# Reshaping a minibinder against a bacterial DUF4019 protein

Our target was a bacterial DUF4019 domain-containing protein: MKYFLATVIVSSSLGALPVLADNNVAISKAEVAAKSWLTLTDSGKYAQSWDNAASIFKASISKANWETTLKTVRIPFGDLKSRKLNSATFTRSLPGVPDGEYVVIQFTTQFQNKASAIETVTSTHDKDSLWRVAGYFIK

We started from this minibinder of 78 residues: MEILEFELDREEAERFLKRLRELAKELEEKEGGFPSYPFVSPIPGGRYEIDVLINAPEEELEELVKEVISIYEDVVSQ

The two are predicted to dock like this:
């Protein structure tokens, strides 16, 4: 009696590749949007960072309050020294916002006067079909 | 200013964020300030980390921190 069953499992699923490729494309676009938007905050253009943010971001905080808050947080840190991408996580659902496409992106960042910061940026596929920043936090 | 960190499940996070939005609107009408800015990150186990920045003058900061913590306690006690 032969006990060698050659179980050849074709582990490649072509049906899964389109889904993975779509998320990777979304993650790539989200990272580009986040990095582009961060140049505004790094150069002190806080009002412009609000103008270029996603619609759900603009609905959650006024331009004036955003500008005041980000000045308070970012001005003391001084100039950017380095920013390293740590992770990017795709999700269709986050509490407090409508279902959609979201990428939560974490960076480790150094500034002149802050040796280690964790920046987290949420990018979303906005109503105008562009990827835009929907949230930013630094600690 | 102060940064507070909370871990919540999905339904608690929805309630907490709703309460924080209500507080932010109330304070914006009265003071023009932004007392809290919440940020949501997914974490393992279908849970969420919510970071809250409270940007208020020193004399108001302690009371606002207590109010945010009280909101959290109410939410998780439901």
């Amino acid at each position: 009696m032969k006990y060698f069953l050659a179980t050849v499992i074709v582990s490649s699923s072509l049906g899964a590749l389109p889904v993975l490729a779509d998320n990777n494309v979304a993650i790539s676009k989200a990272e580009v949007a986040a990095k582009s938007w961060l140049t505004l905050t790094d150069s002190g253009k806080y009002a412009q960072s609000w103008d270029n943010a996603a619609s759900i971001f603009k609905a959650s905080i006024s331009k004036a309050n955003w500008e005041t808050t980000l000045k308070t947080v970012r001005i003391p840190f001084g100039d950017l020294k380095s920013r390293k991408l740590n992770s990017a996580t795709f999700t269709r659902s986050l509490p407090g916002v409508p279902d959609g496409e979201y990428v939560v992106i974490q960076f480790t960042t150094q500034f002149q006067n802050k040796a280690s910061a964790i920046e987290t940026v949420t990018s979303t596929h906005d109503k105008d079909s562009l990827w835009r920043v929907a949230g930013y936090f630094i600690k | 200013m102060e940064i507070l960190e909370f871990e919540l499940d999905r339904e608690e996070a929805e309630r907490f964020l709703k309460r924080l939005r209500e507080l932010a609107k109330e304070l914006e009408e009265k003071e023009g300030g932004f007392p809290s800015y919440p940020f949501v990150s997914p974490i393992p186990g279908g849970r969420y980390e919510i970071d809250v920045l409270i940007n208020a003058p020193e004399e108001e900061l302690e009371e606002l921190v207590k109010e945010v913590i009280s909101i959290y306690e109410d939410v998780v006690s439901q």

First, the site. At its center lay the target's strands, where binder F39 rested against T120, T122 and the stretch from G135 to F137. Binder Y37 nestled among target F57, W66 and F137, and binder E5, E49 and D51 formed salt bridges with target K139. On one flank, the binder's first helix met a target loop carrying P95 and G96. On the other ran a helical stretch of the target, from N65 to V73.

All the structures and binding effects here were computed, and none was measured. At each step, a script made substitutions in the working design, meaning the best design so far.

## 1. S41T

Compared with the starting design, S41T produced equivalent predicted binding. The serine, on the binder's second strand, had only grazed target T120. Threonine kept the hydroxyl and added a methyl group, but merely brushed target Q106 and T120. The starting sequence remained our working design.

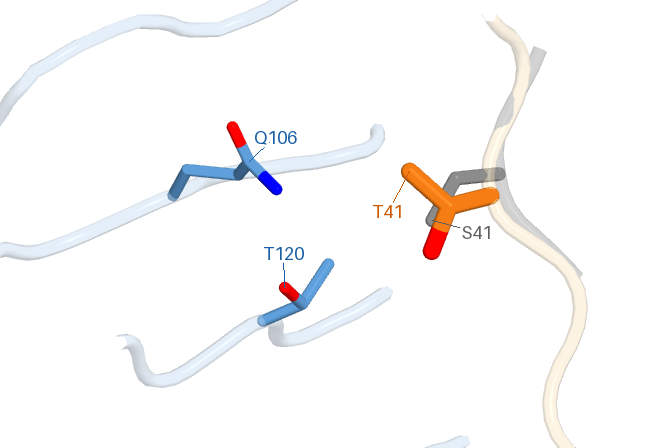
S41T beside target Q106 and T120, with the old side chain in gray, the new one in orange and target residues in blue. In every panel, a dashed line is a polar contact in that particular model; the discussion ignores those that don't recur across predictions.

## 2. V40I, P42M and E49W

With V40I, P42M and E49W in place, predicted binding fell sharply. On the binder's second strand, position 40 lost its hold on target P95, while the long methionine reached beyond target V104 to S11 and T89. On the third strand, tryptophan gave up the salt bridge to target K139. The binder shifted, and we could not assign the loss to any one substitution. All were discarded.

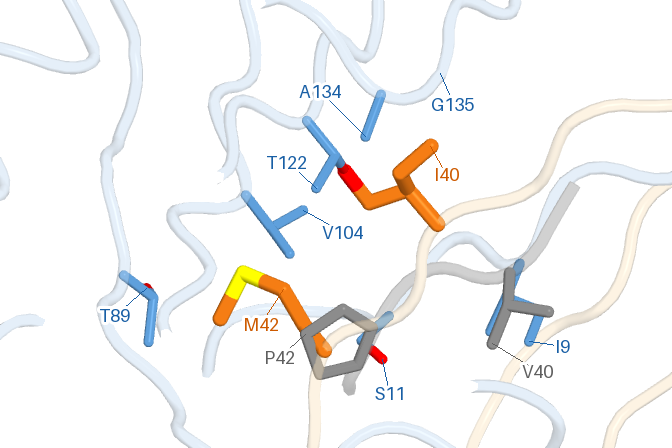
P42M and V40I near target I9, S11, T89 and V104, with the old binder laid onto the new pose.

## 3. E28S

Swapping in E28S left an equally good predicted binder. The glutamate on the first helix had hydrogen-bonded to target N65, whereas the shorter serine found no lasting partner. That bond apparently added little, perhaps because water competes well for polar groups. The working design kept E28.

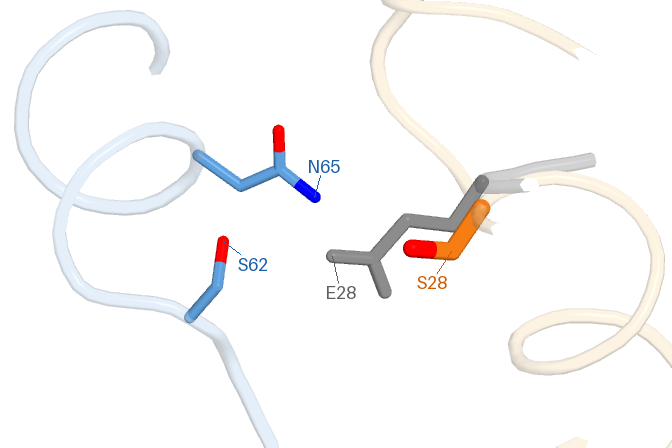
E28S with target S62 and N65.

## 4. I3Y, R10V and D51F

The computed outcome of I3Y, R10V and D51F was a large loss of binding. Tyrosine on the first strand kept contact with target F137 but not K139. Valine on the first helix could not replace arginine's hydrogen bond to target S93. Phenylalanine on the third strand still lay against target F137 and K139, but had no charge to offer the lysine. Losing those polar pairings plausibly hurt, and the set was dropped.

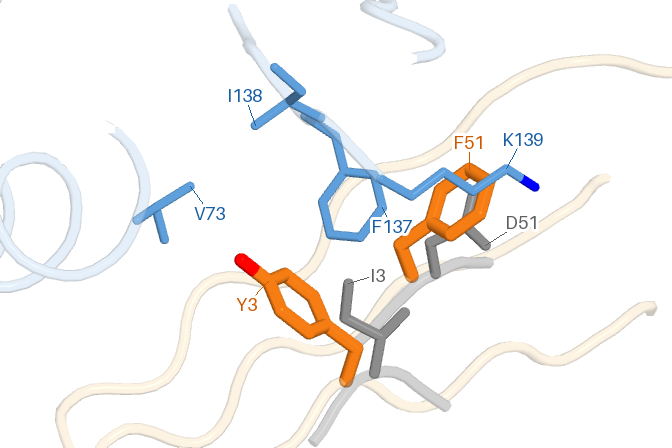
I3Y and D51F among target V73, F137, I138 and K139.

## 5. L17K

Per the model, L17K probably did not alter affinity. On the first helix, leucine's nonpolar contact with target P95 gave way to a hydrogen bond with that proline's backbone, while binder E14 lost its bond to target G96. These changes may have roughly canceled out, and leucine stayed.

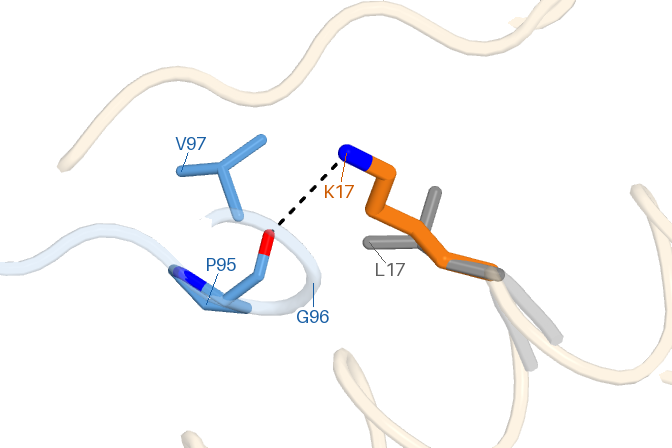
L17K alongside target P95, G96 and V97.

## 6. R21K

Set against the working design, R21K gave much the same predicted binding. Both side chains carried a positive charge, and from the first helix both only skimmed target G96, so there seemed little to gain or lose. Arginine was retained.

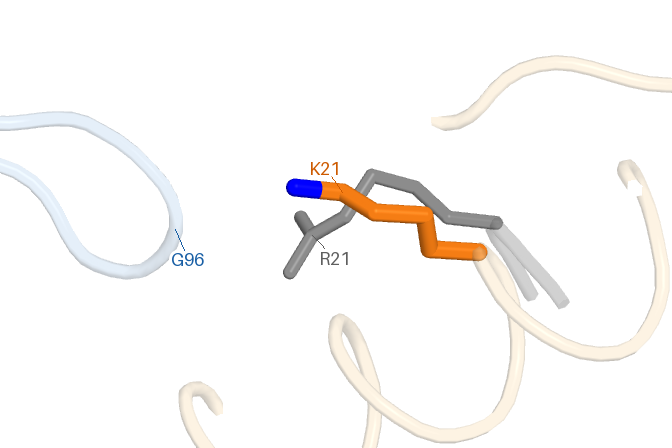
R21K near target G96.

## 7. E14D, Y48M and D51E

With E14D, Y48M and D51E in place, modelled binding dropped steeply. The shorter acid on the first helix lost its hydrogen bond to the backbone of target G96. On the third strand, methionine still met target P95 and glutamate still paired with target K139, but binder I3 and E5 lost their contacts with that lysine. The longer acid may have disturbed this cluster, though the contacts did not fully explain so large a loss. Nothing was carried forward.

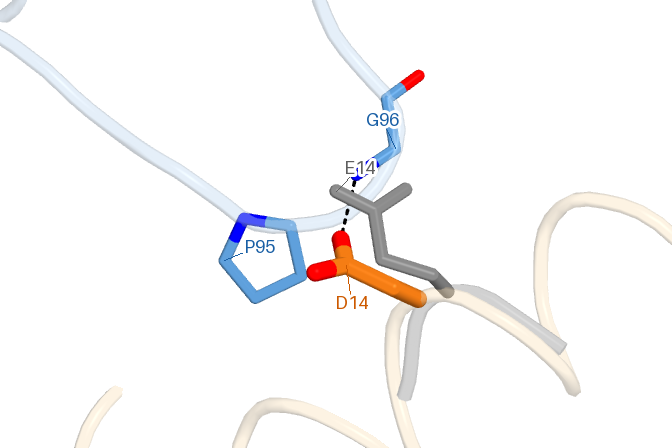
E14D next to target P95 and G96.

## 8. A13V, V52L and L53W

Introducing A13V, V52L and L53W left the binder about as strong in the prediction. V13 on the first helix kept alanine's contact with target P95, and L52 on the third strand stayed marginal. Next to it, tryptophan extended from target F137 to T69 and V73 and hydrogen-bonded to the backbone of I138. Binder L17, however, slipped off target P95. The added contacts brought no net benefit, and the working design stood.

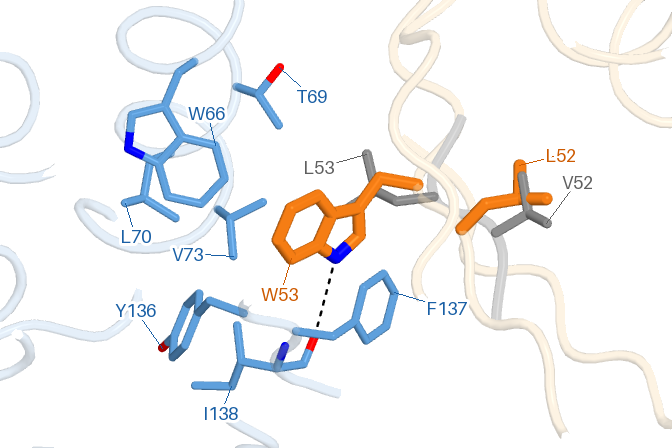
L53W and V52L with target residues including T69, V73, F137 and I138.

## 9. G33A, Y37M and V52P

For G33A, Y37M and V52P, the predicted result was a major loss of engagement. Y37, on the second strand, had sat among the target's aromatic rings and hydrogen-bonded to the backbone of target Y136. Methionine made only glancing contacts, and the binder moved. Its loop position 33 stayed off the target, while proline removed a backbone hydrogen-bond donor from its third strand. The missing ring or a distorted strand could each have been responsible. The set was rejected.

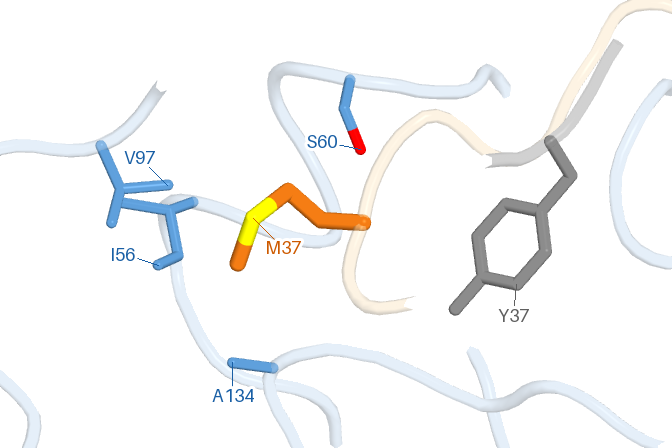
Y37M near target I56, S60, V97 and A134, with the old binder superimposed on the new pose.

## 10. P42F

According to the model, P42F probably lowered affinity a great deal. Proline on the second strand had fitted against target V104, whereas phenylalanine hardly met it and the binder changed position. Here we had a substitution on its own, and it echoed the shift that accompanied methionine in step 2. Together they suggested that this spot suited a compact, rigid residue. Proline stayed.

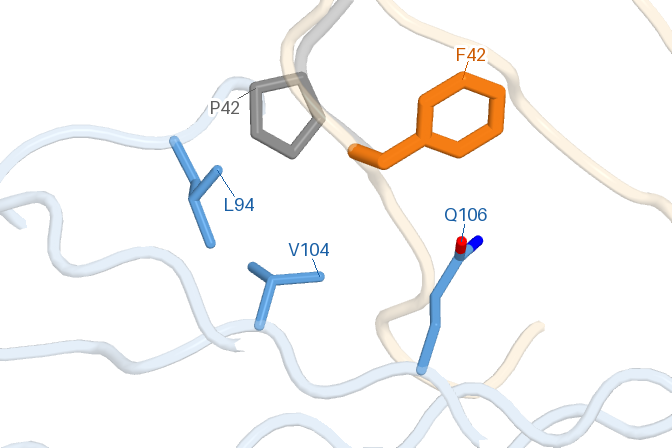
P42F beside target L94, V104 and Q106.

## 11. E14R, F39E and L53V

Relative to the working design, E14R, F39E and L53V produced far looser predicted binding. Arginine lost the first helix's hydrogen bond to target G96, valine still reached target F137, and binder D51 lost its salt bridge. At the center, binder E39 made hydrogen bonds to target T122 and the Y136 backbone. These may not have repaid the cost of burying a charge where a ring had been, although that effect was not isolated. None of the three was kept.

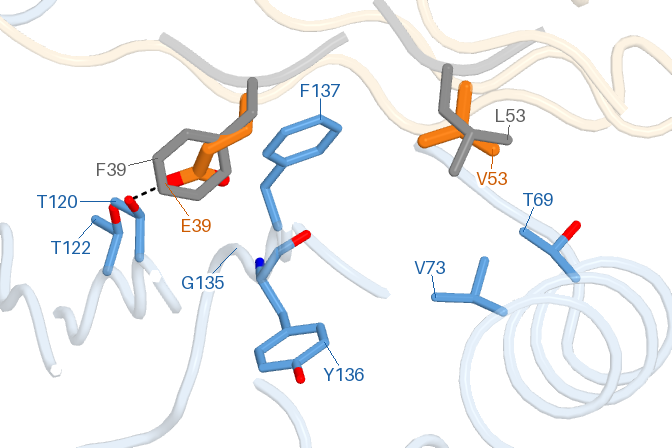
F39E and L53V with target residues including T120, T122, Y136 and F137.

## 12. F34S

With F34S in place, computed binding stayed level. The phenylalanine sat in a binder loop with no consistent target partner, and serine only brushed target N65. Removing a large ring apparently cost little when that ring lay outside the interface. The working design was unchanged.

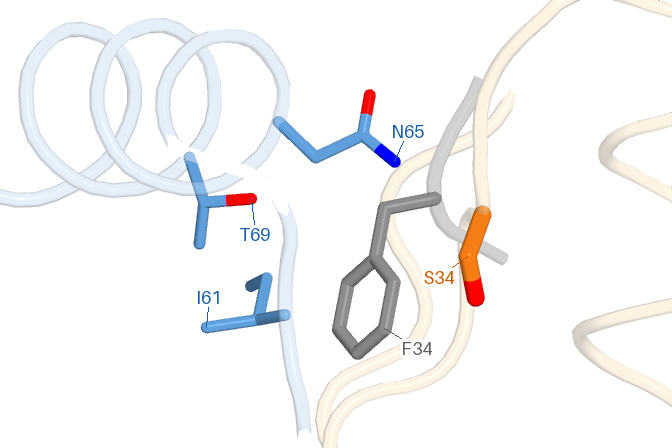
F34S near target I61, N65 and T69.

## 13. M1Y, N55I and K66N

Swapping in M1Y, N55I and K66N made a stronger predicted binder. At the binder's N terminus, tyrosine covered target T72 as well as V73. On the third strand, isoleucine settled against target T69 and T72, which asparagine had only grazed. Position 66, on the second helix, stayed out of contact. Elsewhere, binder L53 reached target V73 and binder D51 lay more snugly against target K139.

Why might threonines welcome such partners? Each carries a methyl group, so better nonpolar packing along the target helix was a reasonable explanation, though no single substitution could take the credit. All three entered the working design.

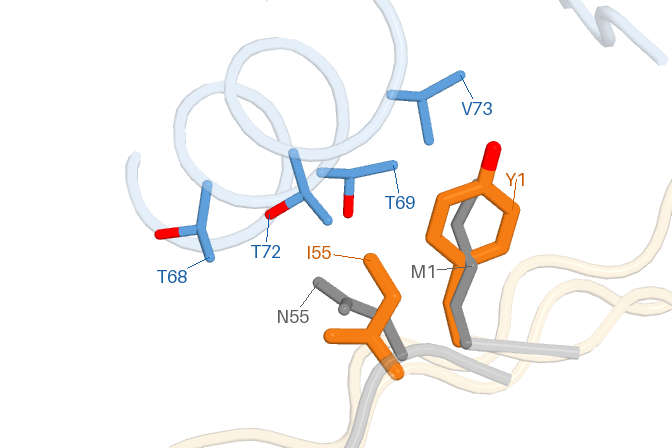
M1Y and N55I along target T68, T69, T72 and V73.

## 14. P57R

The predicted outcome of P57R was no real change in engagement. Neither proline nor arginine made lasting contact with the target from this binder loop, so the added charge seemed to have nothing to act on. Proline remained.

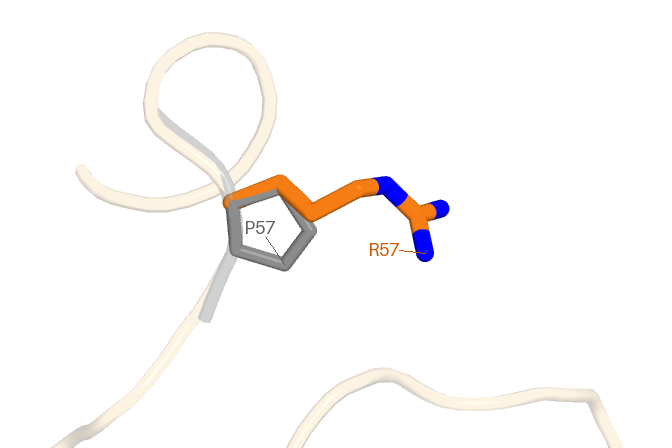
P57R, with no target residue near enough to be drawn.

## 15. L17I

By the model's estimate, L17I probably left affinity where it was. Isoleucine on the first helix touched target G96 in addition to P95. Taken with the lysine in step 5, this suggested a tolerant position, and the working design kept leucine.

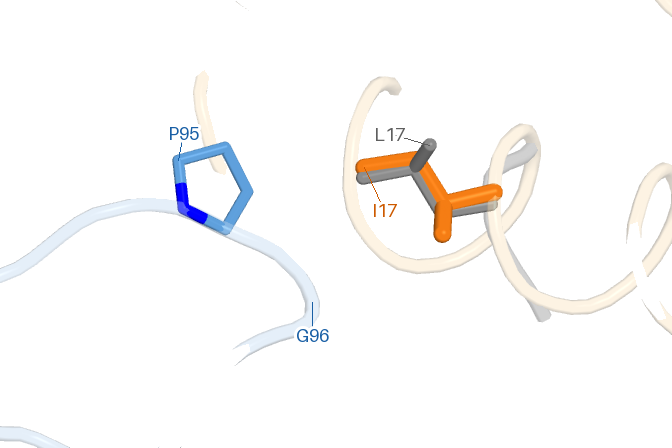
L17I beside target P95 and G96.

## 16. Y1F, A13Y and S41Q

Compared with the working design, Y1F, A13Y and S41Q gave much looser modelled binding. Phenylalanine lost the terminal contact with target T72, and tyrosine failed to keep alanine's contact with target P95. The binder shifted, its R10 and E14 lost their hydrogen bonds to that loop, and its new glutamine met target I9, V10 and S11. Perhaps position 13 had room for valine, as in step 8, but not for a large ring, though the accompanying substitutions left that open. The set was discarded.

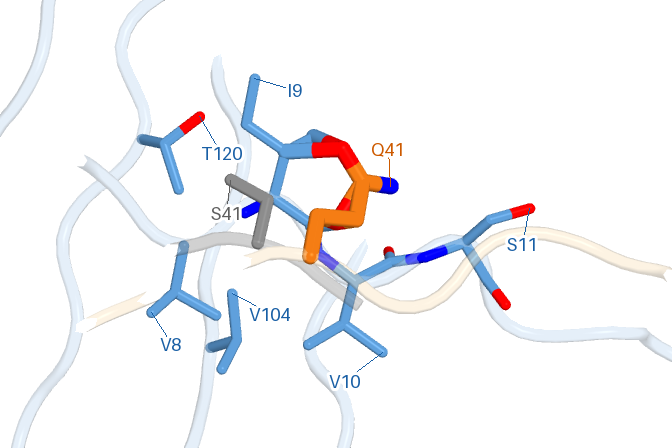
S41Q with target V8, I9, V10, S11, V104 and T120.

## 17. I3P

With I3P in place, predicted binding fell. Isoleucine on the first strand had leaned on target F137 and K139, and proline held neither. Binder D51 and L53 also lost the packing they had gained in step 13. Proline fits poorly within most strands, so it may have unsettled its neighbors as well as removing a hydrophobic contact. Isoleucine stayed.

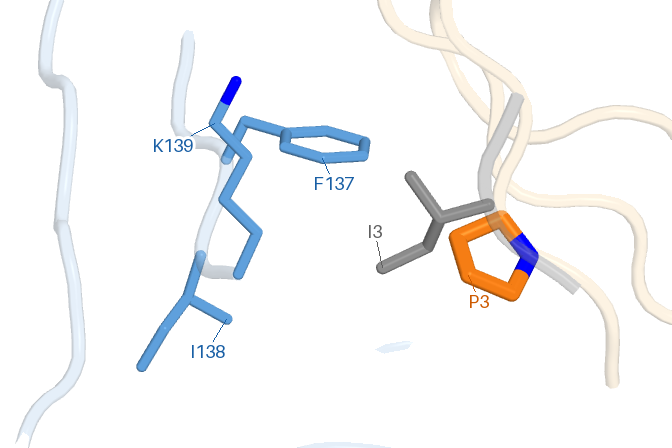
I3P near target F137, I138 and K139.

## 18. E14D, G32Y and F39M

Bringing in E14D, G32Y and F39M left a binder of similar predicted strength. Aspartate again lost the bond to target G96, which hinted that this alone had not caused the fall in step 7. The loop tyrosine found no stable partner. Methionine preserved most of binder F39's contacts, missing only target T122, so a flexible hydrophobic chain could apparently stand in for that ring. The set was not adopted.

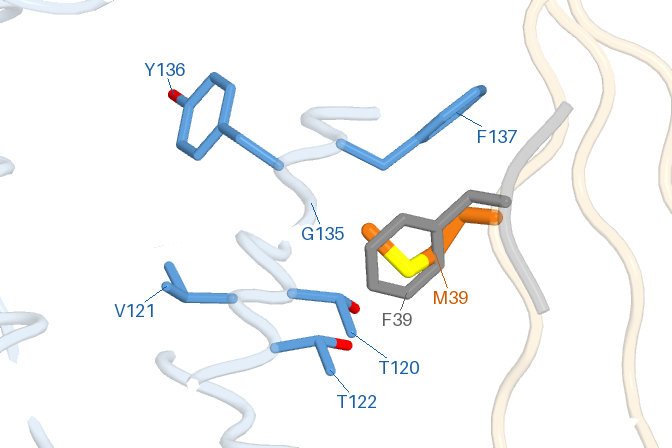
F39M among target T120, V121, T122, G135, Y136 and F137.

## 19. P35I

The computed outcome of P35I was an improvement in binding. Proline on the second strand had made no sustained contact, whereas isoleucine lay against N65 and T68 on the target helix. Binder E28 also gained hydrogen bonds to target S62, and binder L17 reached target G96. The benefit could have come from the new packing, from freeing the backbone of proline's constraint, or from both. This substitution was kept.

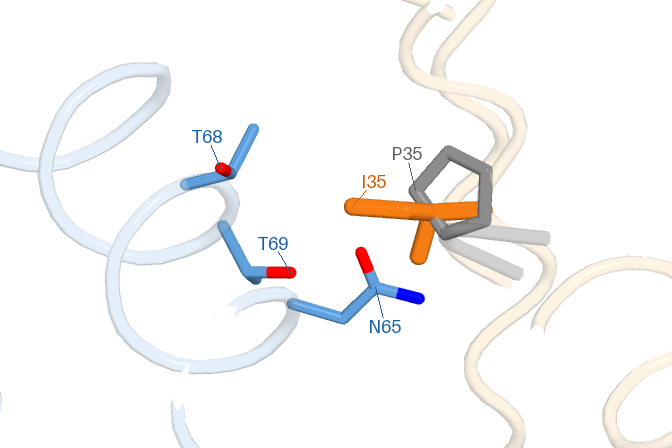
P35I beside target N65, T68 and T69.

## The resulting design and what this target wanted

The best design carried M1Y, P35I, N55I and K66N, and was predicted to bind far better than the start, with a confidently modelled interface.

Its sequence was: YEILEFELDREEAERFLKRLRELAKELEEKEGGFISYPFVSPIPGGRYEIDVLIIAPEEELEELVNEVISIYEDVVSQ

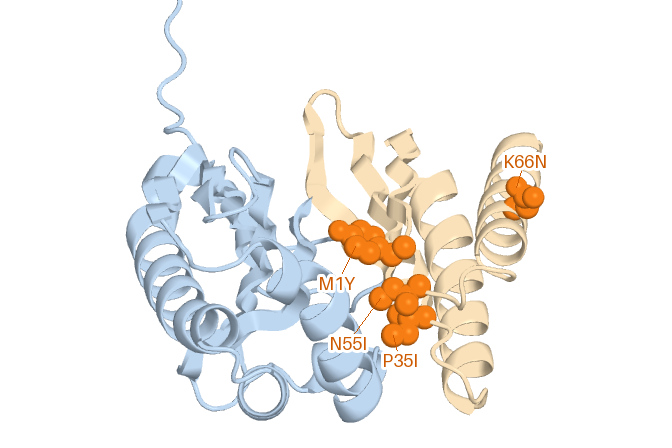
The final complex, with the target in pale blue, the binder in pale orange and side chains that differ from the start as orange spheres.

So what did the predictions favor? At the center, they favored binder Y37 among the target's aromatic rings, a sizable nonpolar residue such as phenylalanine or methionine at binder position 39, and compact P42 against target V104. Around target F137 and K139, they favored the binder's hydrophobic I3 and its acids E5, E49 and D51. At the target's P95 loop, the better designs kept binder R10, V40 and Y48, with a small residue at position 13. The predicted gains came with added packing along the target helix, from isoleucine at binder position 35 and from the set that included Y1 and I55.

The clearest things to avoid were phenylalanine at binder position 42 and proline at position 3. Less certainly, because these came in groups, the predictions disfavored a charge at 39, a large ring at 13, losing the ring at 37, and disturbing the acids around target K139. Overall, they favored preserving the central fit and extending nonpolar contact onto the neighboring helix.